# Antibody Fv variants against a DUF1902 domain-containing protein

The target is a DUF1902 domain-containing protein from Campylobacterales, possibly a single domain of it.

Target sequence: MPAIFTANVEESDNDTWVIRLTDTEDTRQVICKDMDDFSKQLALMSEDYGSDIEVQWSKDDDVTDEHFYELHQQMAKIKEDLDLDD

Starting Fv, the first template, numbered sequentially along each chain: VH: EVQLVQSGAEVKKPGASVKVSCKASGYRFEIYPMHWVRQAPGQGLEWIGGIRLLNDEIKYRQKFQGRVTMTADTSTSTVYMELSSLRSEDTAVYYCARGNRKINPFRIRSQGVVWGQGTLVTVSS VL: DVQVTQSPSSLSASVGDRVTITCRSSQSILNHRGRSSLSWYLHKPGKAPQLLIYEASNRASGVPDRFSGSGSGTDFTLTISSLQPEDFATYYCMQGLGTTGTFGQGTKVEIK

The two are predicted to dock like this:
Amino acid sequence: MPAIFTANVEESDNDTWVIRLTDTEDTRQVICKDMDDFSKQLALMSEDYGSDIEVQWSKDDDVTDEHFYELHQQMAKIKEDLDLDD
Amino acid sequence: EVQLVQSGAEVKKPGASVKVSCKASGYRFEIYPMHWVRQAPGQGLEWIGGIRLLNDEIKYRQKFQGRVTMTADTSTSTVYMELSSLRSEDTAVYYCARGNRKINPFRIRSQGVVWGQGTLVTVSS
Amino acid sequence: DVQVTQSPSSLSASVGDRVTITCRSSQSILNHRGRSSLSWYLHKPGKAPQLLIYEASNRASGVPDRFSGSGSGTDFTLTISSLQPEDFATYYCMQGLGTTGTFGQGTKVEIK
Repeated sequence: MPAIFTANVEESDNDTWVIRLTDTEDTRQVICKDMDDFSKQLALMSEDYGSDIEVQWSKDDDVTDEHFYELHQQMAKIKEDLDLDD
Repeated sequence: EVQLVQSGAEVKKPGASVKVSCKASGYRFEIYPMHWVRQAPGQGLEWIGGIRLLNDEIKYRQKFQGRVTMTADTSTSTVYMELSSLRSEDTAVYYCARGNRKINPFRIRSQGVVWGQGTLVTVSS
Repeated sequence: DVQVTQSPSSLSASVGDRVTITCRSSQSILNHRGRSSLSWYLHKPGKAPQLLIYEASNRASGVPDRFSGSGSGTDFTLTISSLQPEDFATYYCMQGLGTTGTFGQGTKVEIK
């Protein structure tokens, strides 16, 4: 059974957005400024796990359509750069 | 595909140094720590140290502290291990190794270790 | 730091025998979800170690069903249900390779 991390997209200051990455097992959290930072923080936070991890994405209700679109564009670019195995 | 390709065999005299390289390909180099492990003839596997590229953290097994140096060159995706003050008991096959973790925004899967092909270092008079 | 100790250090067996190797860690490696980052490897001279079991009990891709792993926390077991000629090798347990790696000293399985 995989460990569960959550990734919640949130509006931030200065018309920006962030990702709150949470390890639901021990409540560690980190704020990621973009998808590149998210990838690095996910790798660091999960290093002491020896098991599979599932990331459950969500967003706050006030996240703008424009910001959510930006997230998806960044996510698509990152997925092509990472080792994507099912 | 993930590949770790090491430099060739070395023959050294006691007191010399050796620097072994490990060139990585097929993945985003800076995300994964790189480790060095050796096996002397008739002995088990022995972890030497590791380098975490994301924050430049380096750890060495205490018995090698002071004799081993690990460095990385991100522009060539290469990690180096240098062992100084060589002794005959340092004769071994040296391996670089990386955790076999596959990371994407939705999941991580971890399945052991990816190994380099090994580098024989022989220390003899 | 976590230390892992294997037993036995060597054993003699015949083809078809059931073989059991144990690994004990100096501290529990059980995470909050009840998972243990313990792997088993097969190693033959002149070749890189081959992964058999990860996360204590999961067979790696292509590993035959005769290999199984069990245990959690501090005590782990590799079992070969019916030893084959290609299984004569040295077996290692290993804790993680996140920040550090720790290997057991190995168990040499030899022909009786």

Nothing here is measured experimentally: all structures and effects on binding are computational predictions.

## Heavy-chain N104W

Taken alone, the heavy-chain N104W variant is predicted to bind less tightly than the template. In CDR-H3, the asparagine rests against target L84, and so does the tryptophan. The much larger ring gains no new partner and may be awkward to accommodate, though the contacts do not explain the loss. N104 stays.

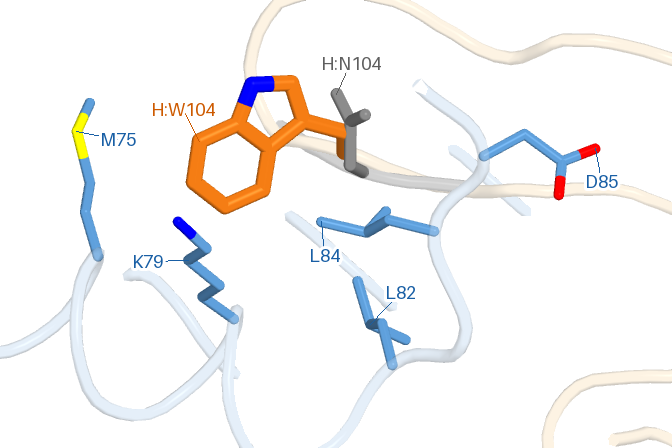
Heavy-chain N104W near target M75, K79, L82, L84 and D85, with the old side chain gray, the new one orange and target residues blue. Dashes in these pictures mark polar contacts in a single prediction; the text follows the consensus of the predictions, so the two can differ.

## Heavy-chain L54E

With heavy-chain L54E, predicted binding goes down sharply. The CDR-H2 leucine lies against K40 and L44 on a target helix, whereas the glutamate variant cannot be placed reliably on the target. Despite the nearby lysine, this spot probably needs a nonpolar group to cover target L44 and the hydrocarbon stem of K40. The edit is dropped.

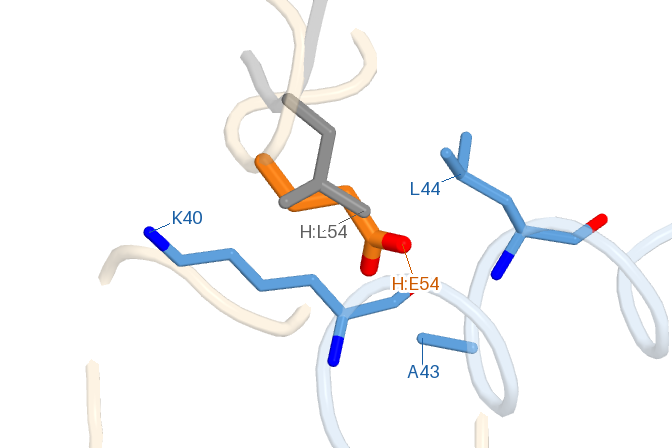
Heavy-chain L54E, laid onto the template's pose, with target K40, A43 and L44.

## Heavy-chain I108V + light-chain R35W + E55S

The change of heavy-chain I108V + light-chain R35W + E55S seems to do little to predicted binding. In CDR-H3, valine keeps the isoleucine's contacts with target L42 and I53, including the backbone hydrogen bond to I53. In CDR-L1, R35W trades a hydrogen bond to the target M1 backbone for packing against target Y49, G50 and S51. In CDR-L2, E55S shifts contact from target S51 to G50.

Elsewhere, heavy-chain R28 gains a hydrogen bond to target S39 and light-chain N58 gains one to the target G50 backbone, while light-chain R33 loses its salt bridge to target E25. Gains and losses may cancel, and the template is unchanged.

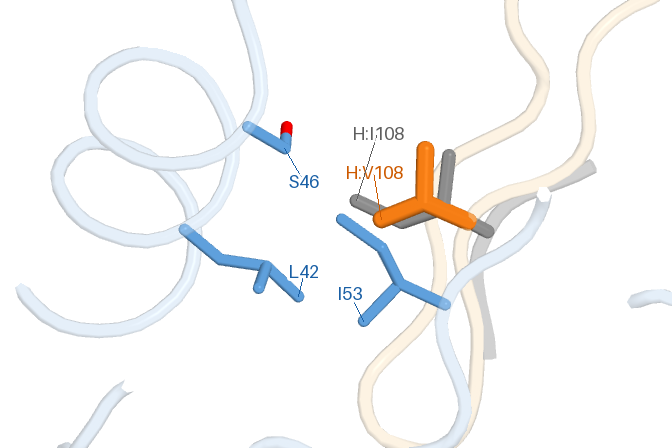
Heavy-chain I108V with target L42, S46 and I53.

## Heavy-chain R109K

On its own, heavy-chain R109K is expected to bind about as tightly as the template. The CDR-H3 arginine lies against target D52 and D85, while lysine only grazes D52. Heavy-chain K102 also loses its packing with target D83. These contacts appear dispensable, at least while the positive charge remains. R109 stays.

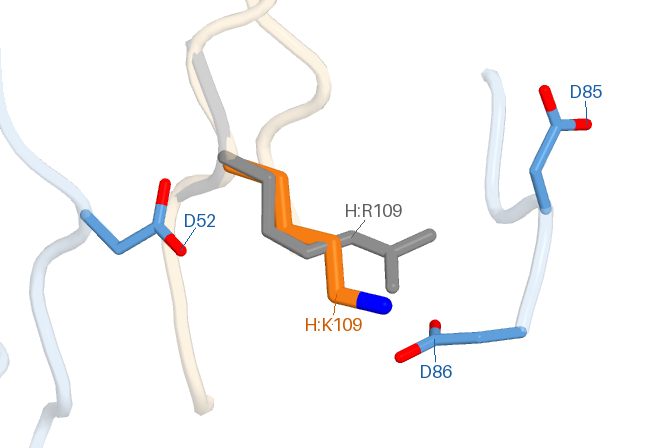
Heavy-chain R109K with target D52, D85 and D86.

## Heavy-chain L54V + Q111A + light-chain A56V

With heavy-chain L54V + Q111A + light-chain A56V, predicted binding goes up. Heavy-chain V54 covers target K40 and L44 as leucine does, so a smaller nonpolar group seems sufficient. The other edited positions, in CDR-H3 and CDR-L2, have no lasting contact with the target before or after.

Heavy-chain R28 gains a hydrogen bond to target S39 and no longer sits near the like charge of target K40, and heavy-chain R109 gains a hydrogen bond to the target I53 backbone. These shifts may account for the improvement, but no single edit can be credited. All three enter the template.

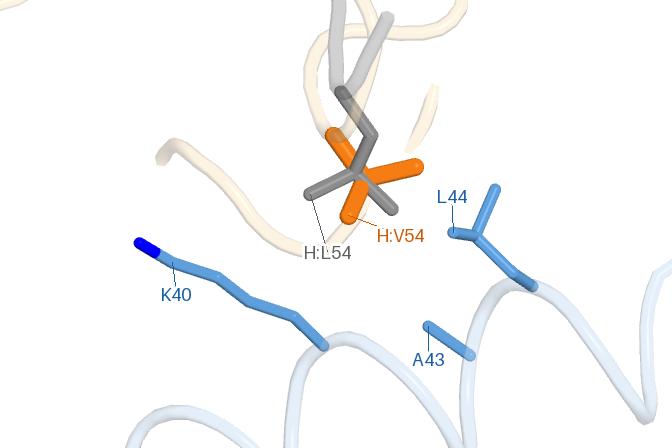
Heavy-chain L54V with target K40, A43 and L44.

## Heavy-chain R101G

The heavy-chain R101G change seems to hurt predicted binding badly. The arginine only brushes target S46 and Y49, yet the glycine variant has no dependable binding geometry. Such light contacts do not explain so large a loss. Glycine may loosen CDR-H3, and it removes a positive charge facing an acidic target. R101 stays.

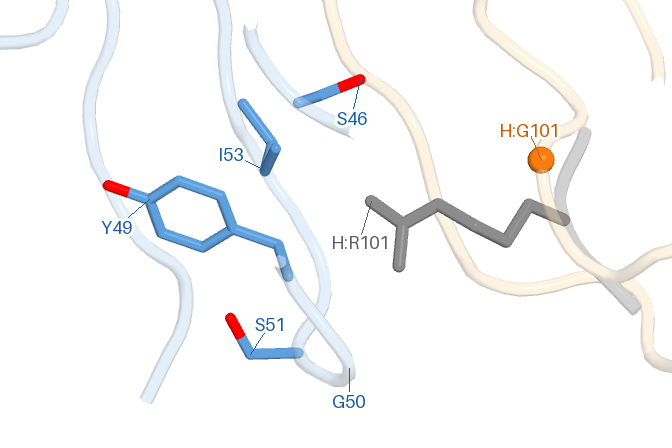
Heavy-chain R101G, laid onto the template's pose, with target S46, Y49, G50, S51 and I53.

## Heavy-chain K102D

Taken alone, the heavy-chain K102D variant is predicted to bind far less tightly than the template. The CDR-H3 lysine forms a salt bridge with target D85, and with aspartate the arrangement of the complex becomes uncertain. Reversing the charge beside the target's acidic tail plausibly turns attraction into repulsion. The edit is dropped.

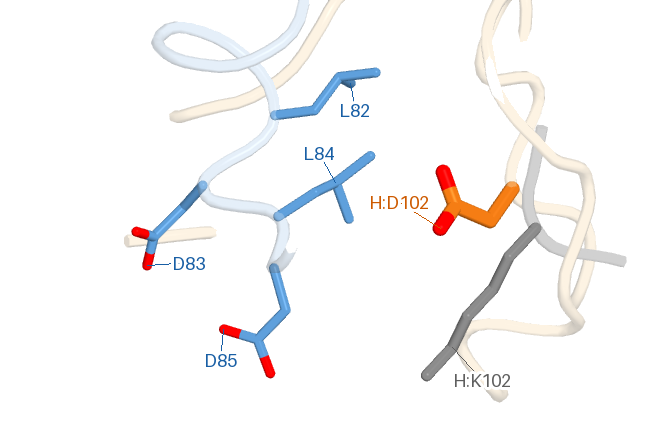
Heavy-chain K102D with target L82, D83, L84 and D85.

## Heavy-chain K102L

With heavy-chain K102L, computed binding falls steeply. Leucine cannot replace the lysine's salt bridge to target D85, and no trustworthy placement emerges. Since a neutral side chain also fares badly, losing the positive charge may be damaging even without added repulsion. K102 stays.

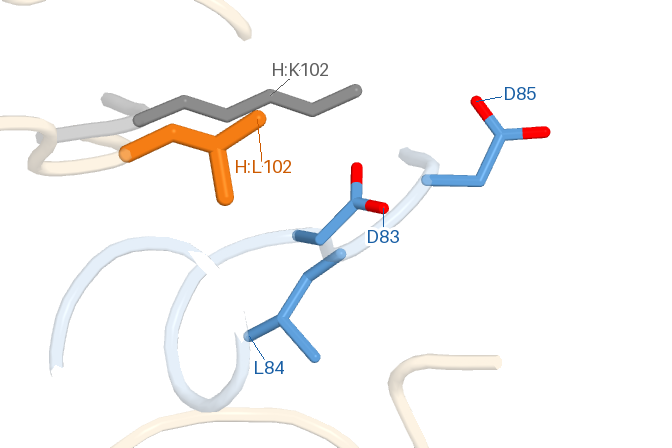
Heavy-chain K102L with target D83, L84 and D85.

## Heavy-chain Y27Q

The heavy-chain Y27Q change seems to make little difference to predicted binding. The CDR-H1 tyrosine has no persistent target contact, while glutamine reaches target D81. Heavy-chain P33 and R52 gain packing with target E47 and L44, respectively, and light-chain H32 gains a hydrogen bond to target D26. In exchange, heavy-chain I103 leaves target L42 and heavy-chain R109 loses its bond to the target I53 backbone. The trade looks even, and Y27 stays.

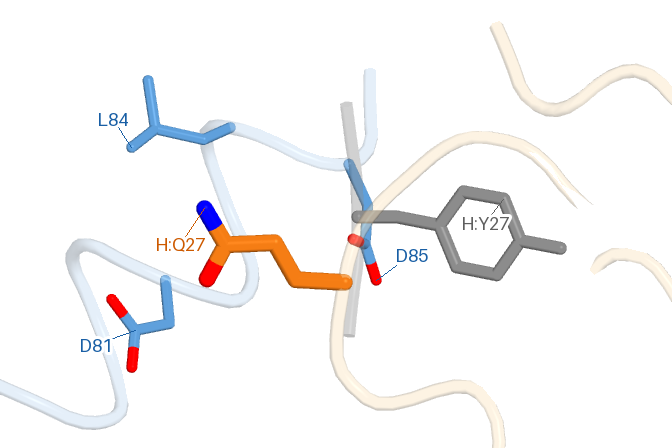
Heavy-chain Y27Q with target D81, L84 and D85.

## Light-chain E55T

By itself, light-chain E55T is predicted to bind about as tightly as the template. Glutamate sits against target G50 and S51 and hydrogen-bonds to the S51 backbone, while the shorter threonine keeps only the G50 contact. Heavy-chain R107 loses its packing with target D86, and heavy-chain R109 its bond to target I53. The glutamate's longer reach appears optional, but the edit is not carried forward.

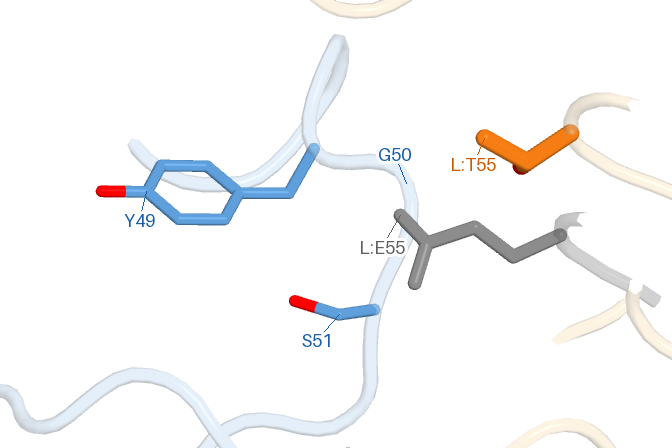
Light-chain E55T with target Y49, G50 and S51.

## Heavy-chain R107D

With heavy-chain R107D, predicted binding drops a long way. The CDR-H3 arginine rests against target D86 and forms a salt bridge with it, whereas the aspartate variant finds no well-defined position on the target. As with heavy-chain K102D, repulsion from the acidic tail is a likely cause. R107 stays.

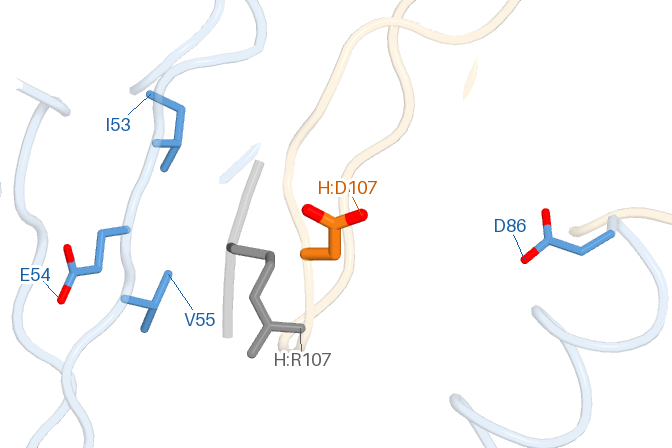
Heavy-chain R107D with target I53, E54, V55 and D86.

## Heavy-chain K102R

The heavy-chain K102R change seems to leave predicted binding about where it is. Arginine lies against target L84 in place of the lysine's salt bridge to target D85. Heavy-chain R52 gains contact with target L44, and light-chain Y54 with target G50. Set beside aspartate and leucine, this suggests that positive charge near the tail matters more than one particular salt bridge. The template keeps lysine.

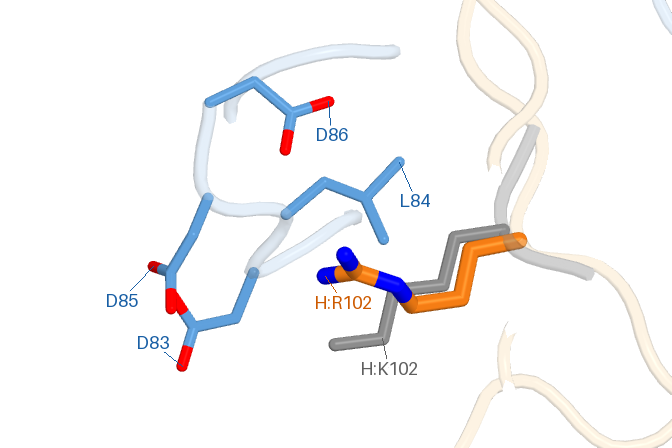
Heavy-chain K102R with target D83, L84, D85 and D86.

## Heavy-chain K102D + I108V + light-chain H32R

Taken together, heavy-chain K102D + I108V + light-chain H32R give a variant predicted to bind far less tightly than the template. Beforehand, heavy-chain K102 pairs with target D85, heavy-chain I108 meets target L42 and I53, and light-chain H32 has no stable partner. Afterward, the complex is too uncertain to assign contacts. K102D causes a large loss by itself and could explain this one, leaving the other edits' effects unresolved. None is kept.

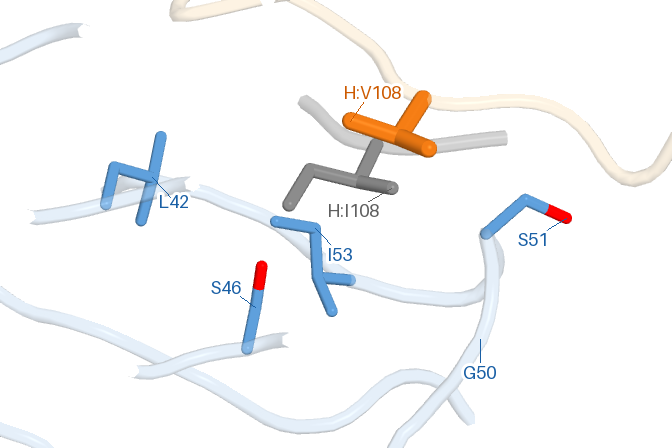
Heavy-chain I108V with target L42, S46, G50, S51 and I53.

## Heavy-chain F106W

With heavy-chain F106W, modelled binding goes up. Both CDR-H3 aromatics make a backbone hydrogen bond with target strand residue V55 and lie against target M75 and K79, although tryptophan gives up the contact with target W57. Light-chain H32 gains packing and a hydrogen bond with target D26, while heavy-chain P105 loses target M75 and heavy-chain R107 loses target D86.

The broader ring may cover this patch better, but the mixed contact changes do not settle the reason. W106 joins the template.

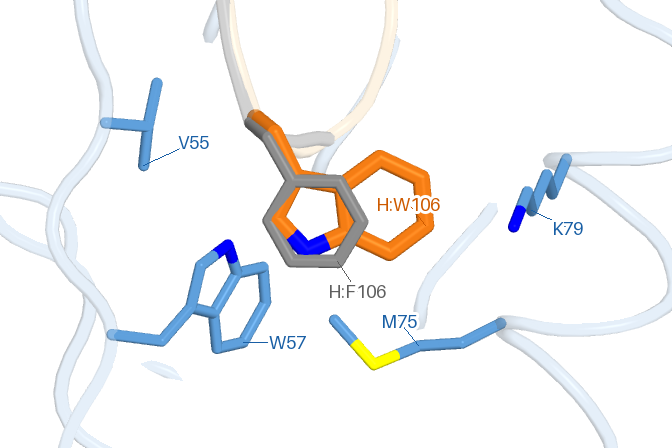
Heavy-chain F106W with target V55, W57, M75 and K79.

## Heavy-chain V54A + P105A + R107S

The heavy-chain V54A + P105A + R107S change seems to hurt predicted binding. A54 still touches target K40 and L44. A105 keeps the backbone hydrogen bond to target W57 but loses the proline's packing against target M35, W57 and I78. S107 gives up the arginine's salt bridge, made with target D85 in this template, and only skims target I53 and V55.

Heavy-chain N55 gains contact with target L44, and light-chain H32 loses packing with target D26. Reduced nonpolar contact and lost charge are both plausible causes, and this variant cannot separate them. The template is unchanged.

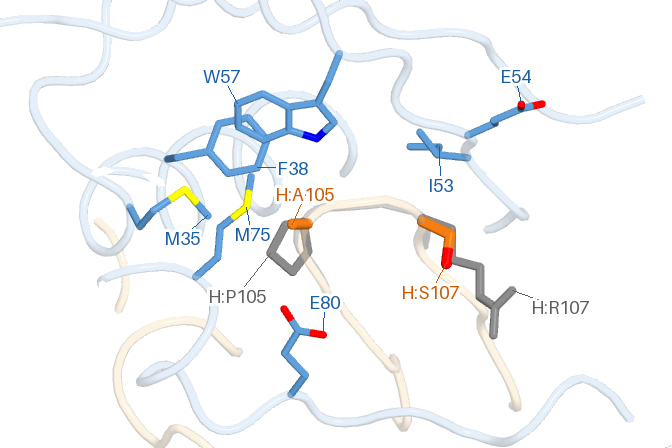
Heavy-chain P105A + R107S with target M35, F38, I53, E54, W57, M75 and E80.

## Light-chain S37F

Taken alone, the light-chain S37F variant is predicted to bind far more tightly than the template. The small CDR-L1 serine makes no sustained target contact, whereas phenylalanine spreads across target D48, Y49 and G50, where a helix ends. The ring probably fills unused space at the interface.

Heavy-chain R101 exchanges its contacts with target Y49 for hydrogen bonds to target S46 and the G50 backbone. Heavy-chain R28 reaches target I78, and heavy-chain I103 loses target L42. F37 joins the template.

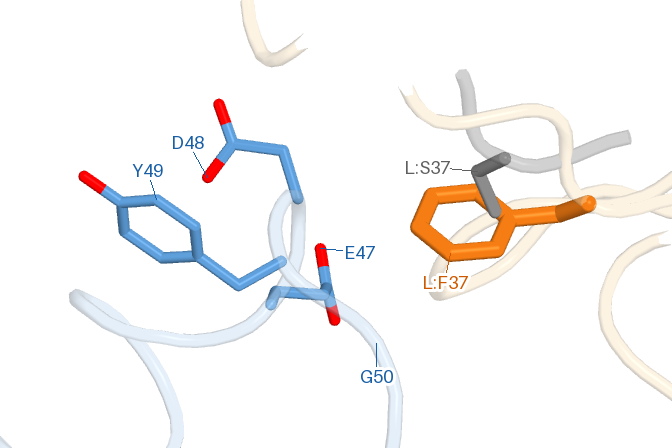
Light-chain S37F with target E47, D48, Y49 and G50.

## Heavy-chain L54V + F106W + Q111A + light-chain S37F + A56V

The best design overall carries these five edits. It is predicted to bind far better than the starting Fv, and its interface is modelled with confidence.

Final sequence: VH: EVQLVQSGAEVKKPGASVKVSCKASGYRFEIYPMHWVRQAPGQGLEWIGGIRLVNDEIKYRQKFQGRVTMTADTSTSTVYMELSSLRSEDTAVYYCARGNRKINPWRIRSAGVVWGQGTLVTVSS VL: DVQVTQSPSSLSASVGDRVTITCRSSQSILNHRGRSFLSWYLHKPGKAPQLLIYEVSNRASGVPDRFSGSGSGTDFTLTISSLQPEDFATYYCMQGLGTTGTFGQGTKVEIK

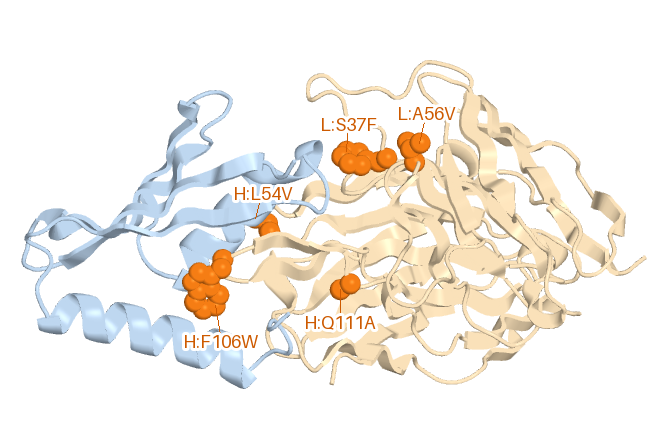
The whole final complex, with the target pale blue, the binder pale orange and side chains that differ from the start as orange spheres.

## What the predictions favor

The predictions favor a CDR-H3 that combines backbone pairing with nonpolar packing. Heavy-chain P105, W106 and I108 hydrogen-bond through their backbones to target W57, V55 and I53, and together cover target M35, L42, M75 and I78. Tryptophan is preferred to phenylalanine at 106. Support for proline at 105, and for tolerance of valine at 108, comes only from combined edits.

Around this core, the acidic target appears to want positive charge: arginine at heavy-chain 101 and 107, and lysine or arginine at 102 and 109. On the flanks, the favored side chains are valine or leucine at heavy-chain 54, against target K40 and L44, and phenylalanine at light-chain 37, over target D48 to G50. Heavy-chain 27 and light-chain 55 look more forgiving.

On the heavy chain, the predictions argue against acidic residues at 54, 102 or 107, leucine at 102, glycine at 101, tryptophan at 104, and trimming 54, 105 and 107 together.